Nanobody variants against a putative Streptococcus bacteriocin transport accessory protein

The target is a putative bacteriocin transport accessory protein from Streptococcus.

Target sequence: MTRYEEAVSAFEPITVAQARERIASEAKFILFMGYPTCPFCQRFVPKLSVVAKEIDAKIAYINSQDWNQAEDIQAFRKRYGIATVPALFVAENGAAKVVCDSSLSLEDIEDFIS

Starting nanobody, numbered sequentially: QVQLQESGGGLVQPGGSLRLSCAASGFTSNIAYMSWVRQAPGEGREWVSSIMVSDGETYYDDSVKGRFTIARDNVKNTLYLLMDSLKSDDTAVYYCTTMVRVGRRKIHDEVWGQGTQVTVSS

The predicted pose of the binder on its target:
């Protein structure tokens, strides 16, 4: 099992439809987008997993190359301007924020999702 | 510190046209990505169209392709949505939104306007 696979095993896999529903209904929603063979995603997601475990944060996950959802993923990414992966997305109190930067430190990741 | 104000909504018959405007003010140099999102009564918010500020690349939801045109006036910091061939299904409150660059590490925050009502009624 790769470091990527191990890291995302702690996350909740969801569909884009579920992401849209949670953005609308939850006070706070945290989503990671990436795919297993992406080198930048492999760099990023273990750091996210460490932080999520440390602060007991619930992370939703979408495989950005899930061909069963390709049109929905494309629409979601176009909606929020998510040009590259890995992407870390937070919706809180009716507003979204996103960062696409695999070089974030653990402290930067914690600040972003807290 | 970015504020958005929509205008141009109204009542129109099916097949008609409208032009929506969104005036941006404040720290507008930090605006990276601009979008139109709509919400019909009793429905969730639905993305309509977006434009990337840096190169002007545009994106459309399939339901509006060929009928709607997004455009931006870089000098006035004004976003437009030109809507043609309007249908009853286009009835919604239309919101202008932006993704604004903040801090280092390419973080982008979303800012919303107040919305403008479009009603397509026969």
């Amino acid at each position: 099992m790769t470091r990527y696979e191990e890291a995302v095993s702690a996350f909740e896999p969801i569909t884009v439809a579920q992401a849209r529903e949670r953005i609308a209904s939850e006070a706070k929603f945290i989503l990671f987008m990436g795919y297993p063979t992406c080198p930048f995603c492999q760099r990023f997601v273990p750091k996210l997993s460490v932080v999520a475990k440390e602060i007991d944060a619930k992370i939703a996950y979408i495989n950005s190359q899930d061909w069963n959802q390709a049109e929905d993923i494309q629409a979601f990414r176009k909606r929020y301007g998510i040009a590259t992966v890995p992407a870390l997305f937070v919706a809180e109190n009716g507003a979204a924020k996103v960062v696409c930067d695999s070089s974030l430190s653990l402290e930067d990741i914690e600040d972003f999702i807290s | 510190q970015v504020q958005l104000q929509e205008s141009g909504g109204g009542l129109v018959q099916p097949g008609g046209s409208l032009r929506l405007s969104c005036a941006a003010s404040g720290f507008t140099s930090n605006i990276a990505y601009m979008s139109w999102v709509r919400q019909a009564p009793g429905e969730g918010r639905e993305w309509v169209s977006s434009i990337m500020v840096s190169d002007g690349e545009t994106y459309y939801d399939d339901s509006v392709k060929g009928r709607f045109t997004i455009a931006r006036d870089n000098v006035k910091n004004t976003l437009y949505l030109l809507m043609d061939s309007l249908k009853s299904d286009d009835t919604a409150v239309y919101y202008c939104t932006t993704m604004v660059r903040v801090g280092r590490r390419k973080i982008h925050d979303e800012v919303w306007g107040q919305g403008t009502q479009v009603t397509v009624s026969s």

All structures and binding changes here are computed predictions, not measurements.

1. Adding H108L to the starting binder should make binding tighter. In CDR3, His108 makes a backbone hydrogen bond with target Val98. Leucine keeps it and also packs against target Gly81 and Val98, suggesting that this spot suits a nonpolar side chain. This mutant becomes the working design.

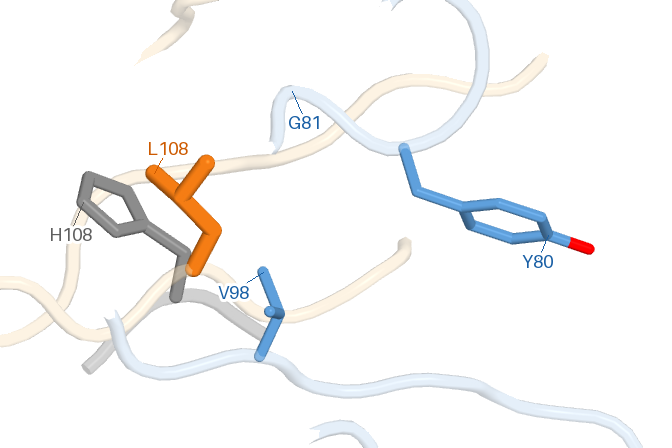
H108L beside target Tyr80, Gly81 and Val98, with the old side chain gray, the new one orange and target residues blue. Throughout, dashed lines are the polar contacts of just the one model drawn; the description keeps to bonds found in a majority of the models.

2. For the S35Y mutant, predicted binding deteriorates sharply. Ser35 in CDR1 sits against target Arg79, and there is probably no room for a tyrosine ring, although the mutant cannot be placed reliably. Serine stays.

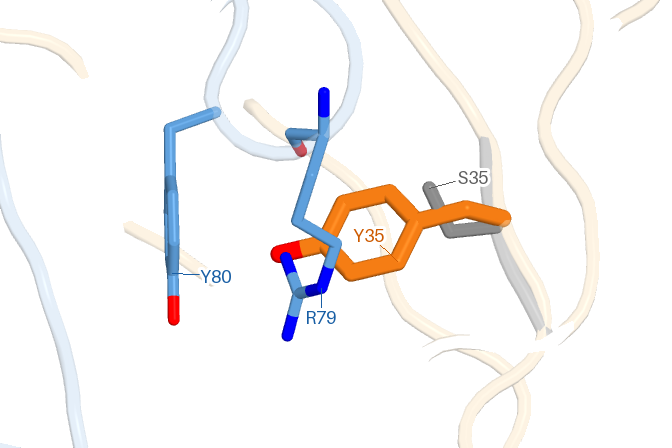
S35Y laid onto the earlier design's pose, with target Arg79 and Tyr80.

3. The L108N mutant shows much poorer predicted binding. No dependable complex emerges, but a short polar amide seems a poor substitute for leucine's packing against target Gly81 and Val98.

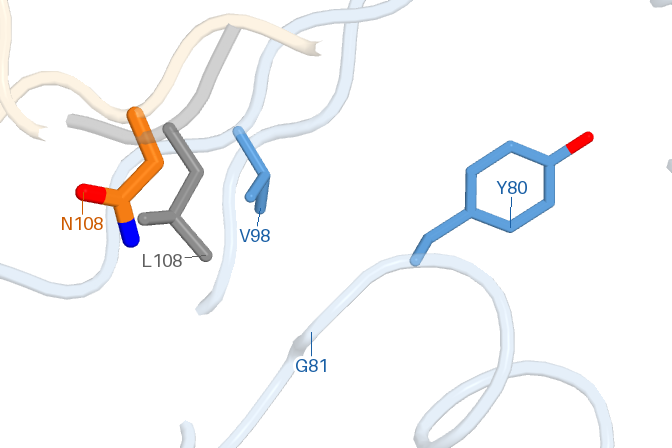
L108N with target Tyr80, Gly81 and Val98.

4. When introduced into the working design, L108Q is expected to impair binding severely. Its contacts are also uncertain. Glutamine reaches farther than asparagine, so polarity is a likelier shared problem than length. The binder keeps Leu108.

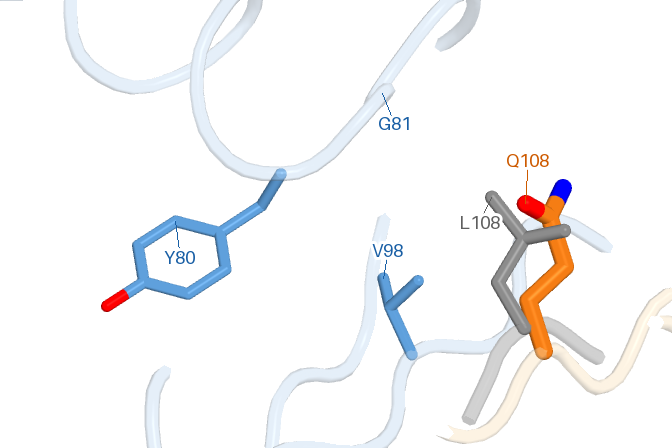
L108Q with target Tyr80, Gly81 and Val98.

5. Following Y33F/E110D, the target is predicted to be bound far worse than by the working design. Tyr33 in CDR1, which rests on target Gly81, loses its hydroxyl. Glu110 in CDR3, which forms a salt bridge with target Arg79 and hydrogen bonds with the backbone of target Ala96, is shortened. With no trustworthy structure, this pair alone cannot show which change matters, and neither is kept.

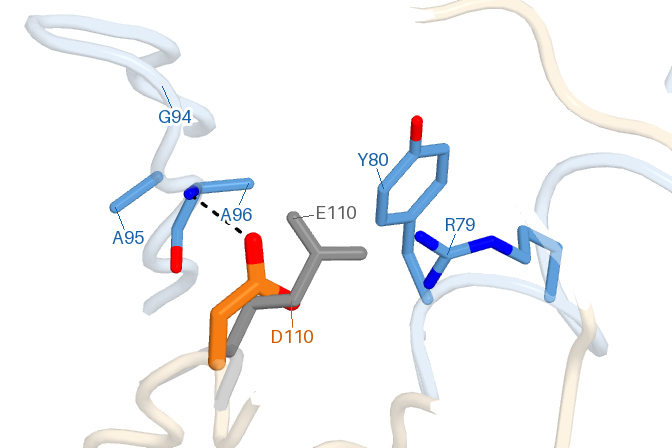
E110D with target Arg79, Tyr80 and Ala96.

6. With M52I in place, the binder is predicted to underperform the working design. Met52 in CDR2 only grazes target Lys78, and the mutant's placement is unclear, so the contacts do not explain the loss. Methionine stays.

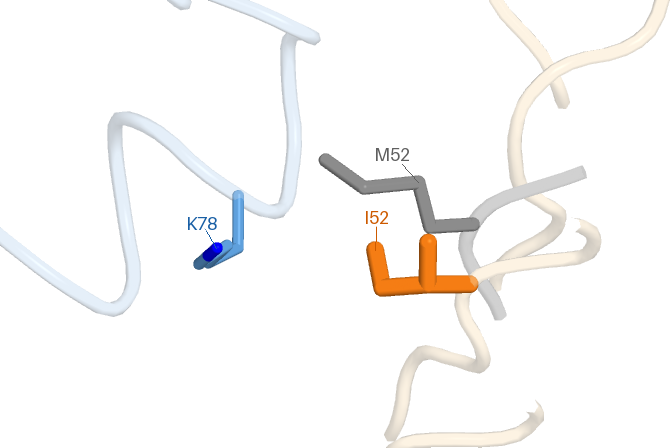
M52I beside target Lys78.

7. Adding E110D alone should make modelled binding much weaker, enough to account for mutant 5 without blaming Y33F. Aspartate keeps the charge but is one methylene shorter. Though the geometry is unresolved, it probably cannot reach both Arg79 and the Ala96 backbone on the target. Glutamate stays.

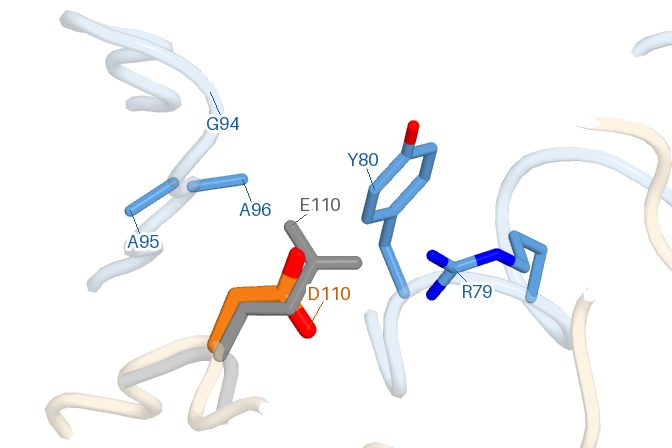
E110D with target Arg79, Gly94, Ala95 and Ala96.

8. For the N30R mutant, predicted binding persists about unchanged. Neither residue at this CDR1 position makes lasting contact with the target. Binder Tyr33 picks up packing and a hydrogen bond with target Arg79, to no evident benefit, and the mutation is not carried forward.

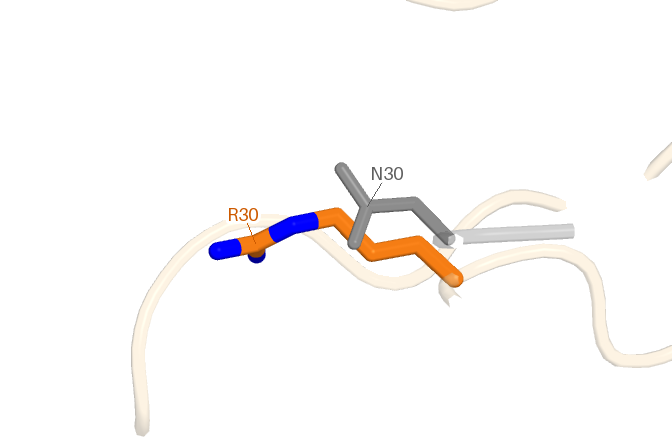
N30R, with no target residue close enough to draw.

9. The T97E mutant shows far poorer computed binding and is dropped. Thr97 in CDR3 lightly touches target Arg79, so an acid might look attractive, but no convincing complex forms. A second carboxylate may crowd or repel binder Glu110, which already pairs with that arginine.

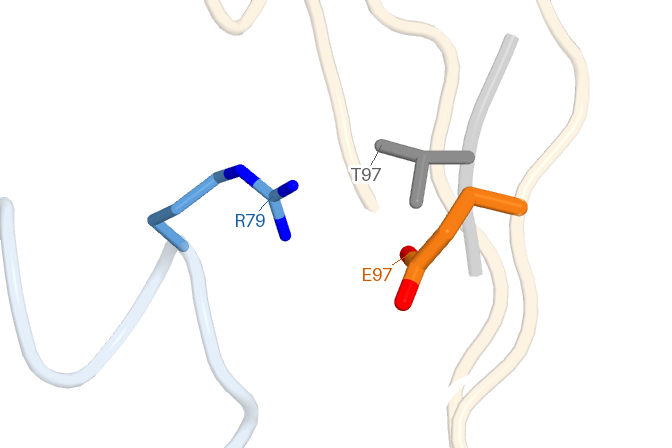
T97E beside target Arg79.

10. When introduced together, I107F/E110W greatly impair predicted binding. In CDR3, Ile107 packs against target Val99 and Phe112, while Glu110 holds target Arg79. Where the new rings sit is uncertain. Losing the salt bridge is a plausible cause, given mutant 7, but neither mutation is tested alone. Both are discarded.

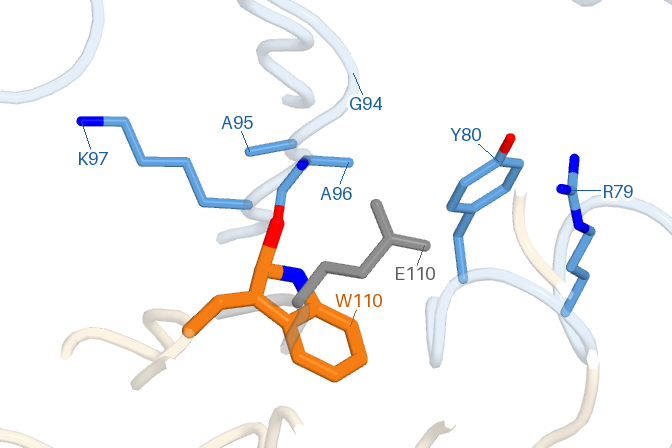
E110W with target Arg79, Tyr80, Ala96 and Lys97.

11. Following Y59D, the target is expected to be bound much less well than by the working design. Tyr59 in CDR2 lies against target Lys78 and hydrogen bonds to it. Aspartate offers a complementary charge but yields no well-defined complex, which suggests the ring's reach and surface matter more. Tyrosine stays.

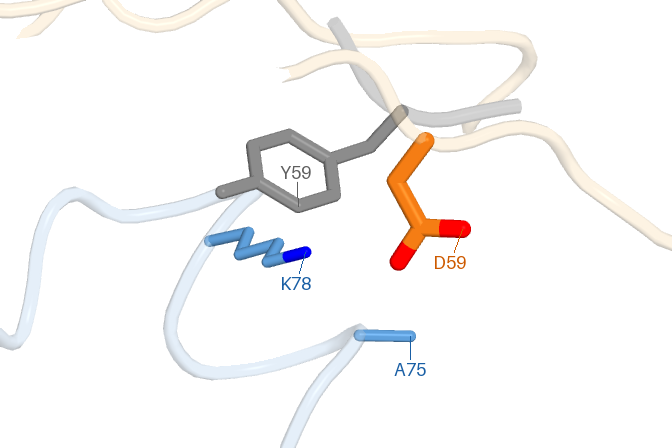
Y59D with target Ala75 and Lys78.

12. With L108I in place, the binder underperforms the working design in the prediction. Isoleucine only brushes target Lys97, giving up the packing on target Gly81 and Val98 and the backbone bond to Val98. Hydrophobicity alone seems insufficient, perhaps because branching next to the backbone spoils the fit. Leucine stays.

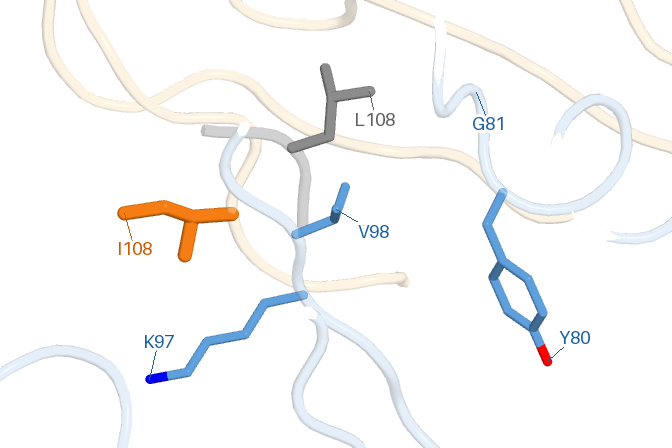
L108I with target Gly81, Lys97 and Val98.

13. Adding I107W should make modelled binding much tighter. Binder Ile107 contacts target Val99 and Phe112, whereas tryptophan here packs only on Phe112. Its broad ring may cover that aromatic residue better, although contacts also shift elsewhere: binder Tyr33 and Trp47 regain contact with target Lys78, while binder Tyr59 loses its hydrogen bond there. The mutation joins H108L in the working design.

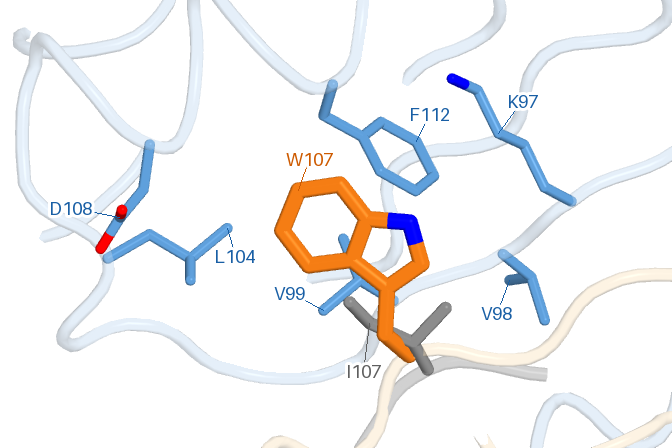
I107W with target Val99, Leu104, Asp108 and Phe112.

14. For the Y33V mutant, predicted binding improves. Binder Tyr33 now packs against target Lys78, Tyr80 and Gly81 and hydrogen bonds to the Lys78 backbone, while valine merely skims this stretch. Binder Val37, Trp47 and Ser50 lose contacts too. In exchange, binder Met52, Met99 and Leu108 settle onto target Lys78, Tyr80 and Gly81, respectively, so the smaller residue may let its neighbors fit better. The mutation is carried forward.

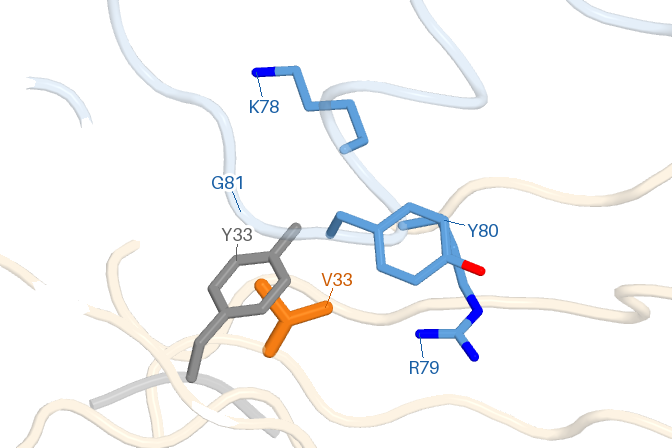
Y33V with target Lys78, Arg79, Tyr80 and Gly81.

15. The M99D mutant shows much poorer predicted binding. Met99 in CDR3 lies against target Tyr80. The mutant has no reliable bound arrangement, but trading a flexible nonpolar chain for a short, charged one is probably costly beside that ring. Methionine stays.

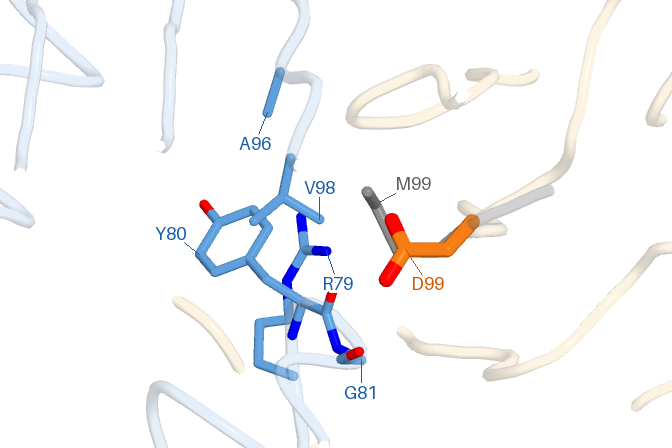
M99D laid onto the earlier design's pose, with target Tyr80, Ala96 and Val98.

16. When introduced into the working design, T97Y strongly impairs predicted binding. Where threonine hardly reaches target Arg79, tyrosine packs against both it and target Tyr80. However, binder Glu110 loses its salt bridge to Arg79, and framework Trp112 loses its hydrogen bond to the backbone of target Gly94. The added bulk seems to displace more valuable interactions, as it might in T97E. Threonine stays.

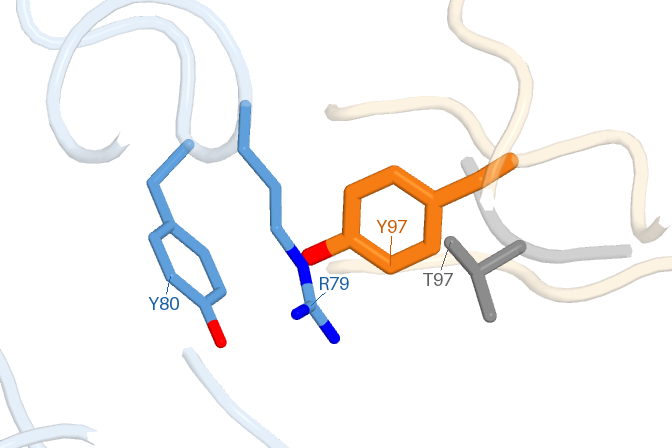
T97Y with target Arg79 and Tyr80.

17. Following W107Y/D109T, both in CDR3, the target is predicted to be bound better than by the working design. By now binder Trp107 packs against both target Val99 and Phe112, and tyrosine does the same. Binder Thr109, like the aspartate it replaces, only grazes target Ala96 and Lys97. These contacts do not explain the gain, and neither mutation can be credited alone. Both are kept.

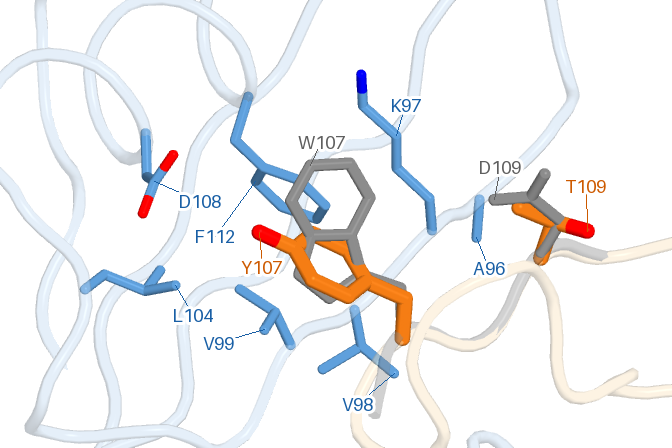
W107Y/D109T with target Ala96, Lys97, Val99 and Phe112.

The best design overall carries Y33V/I107Y/H108L/D109T and is predicted to bind far better than the start, with a confidently modelled interface.

Final sequence: QVQLQESGGGLVQPGGSLRLSCAASGFTSNIAVMSWVRQAPGEGREWVSSIMVSDGETYYDDSVKGRFTIARDNVKNTLYLLMDSLKSDDTAVYYCTTMVRVGRRKYLTEVWGQGTQVTVSS

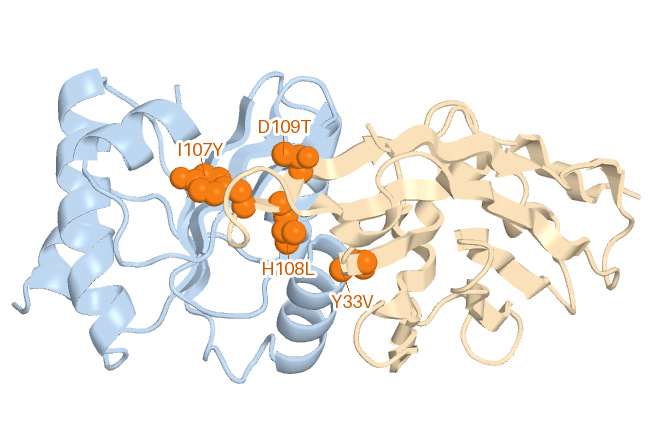
The final complex, with the target pale blue, the binder pale orange and side chains that differ from the start as orange spheres.

The predictions favor a binder whose CDR3 runs along the target's strand, with binder Lys106, Leu108 and Glu110 making backbone hydrogen bonds to target Cys100, Val98 and Ala96, respectively. On that stretch they favor tyrosine or tryptophan at 107 against target Val99 and Phe112, leucine at 108 against target Gly81 and Val98, and glutamate at 110 to reach target Arg79. Binder Lys106, never varied here, adds a salt bridge to target Asp101.

Against the target's helix, they favor methionine at binder position 99 for target Tyr80, and methionine at 52 and tyrosine at 59 for target Lys78, with framework Trp47 covering target Ala75 and Arg79. Binder positions 33, 35 and 97 do best with small residues. The changes to avoid on the binder are polar or beta-branched residues at 108, a shorter acid at 110, isoleucine at 52, added bulk at 35 or 97, and new acids at 59, 97 or 99, even where a positive target residue lies nearby.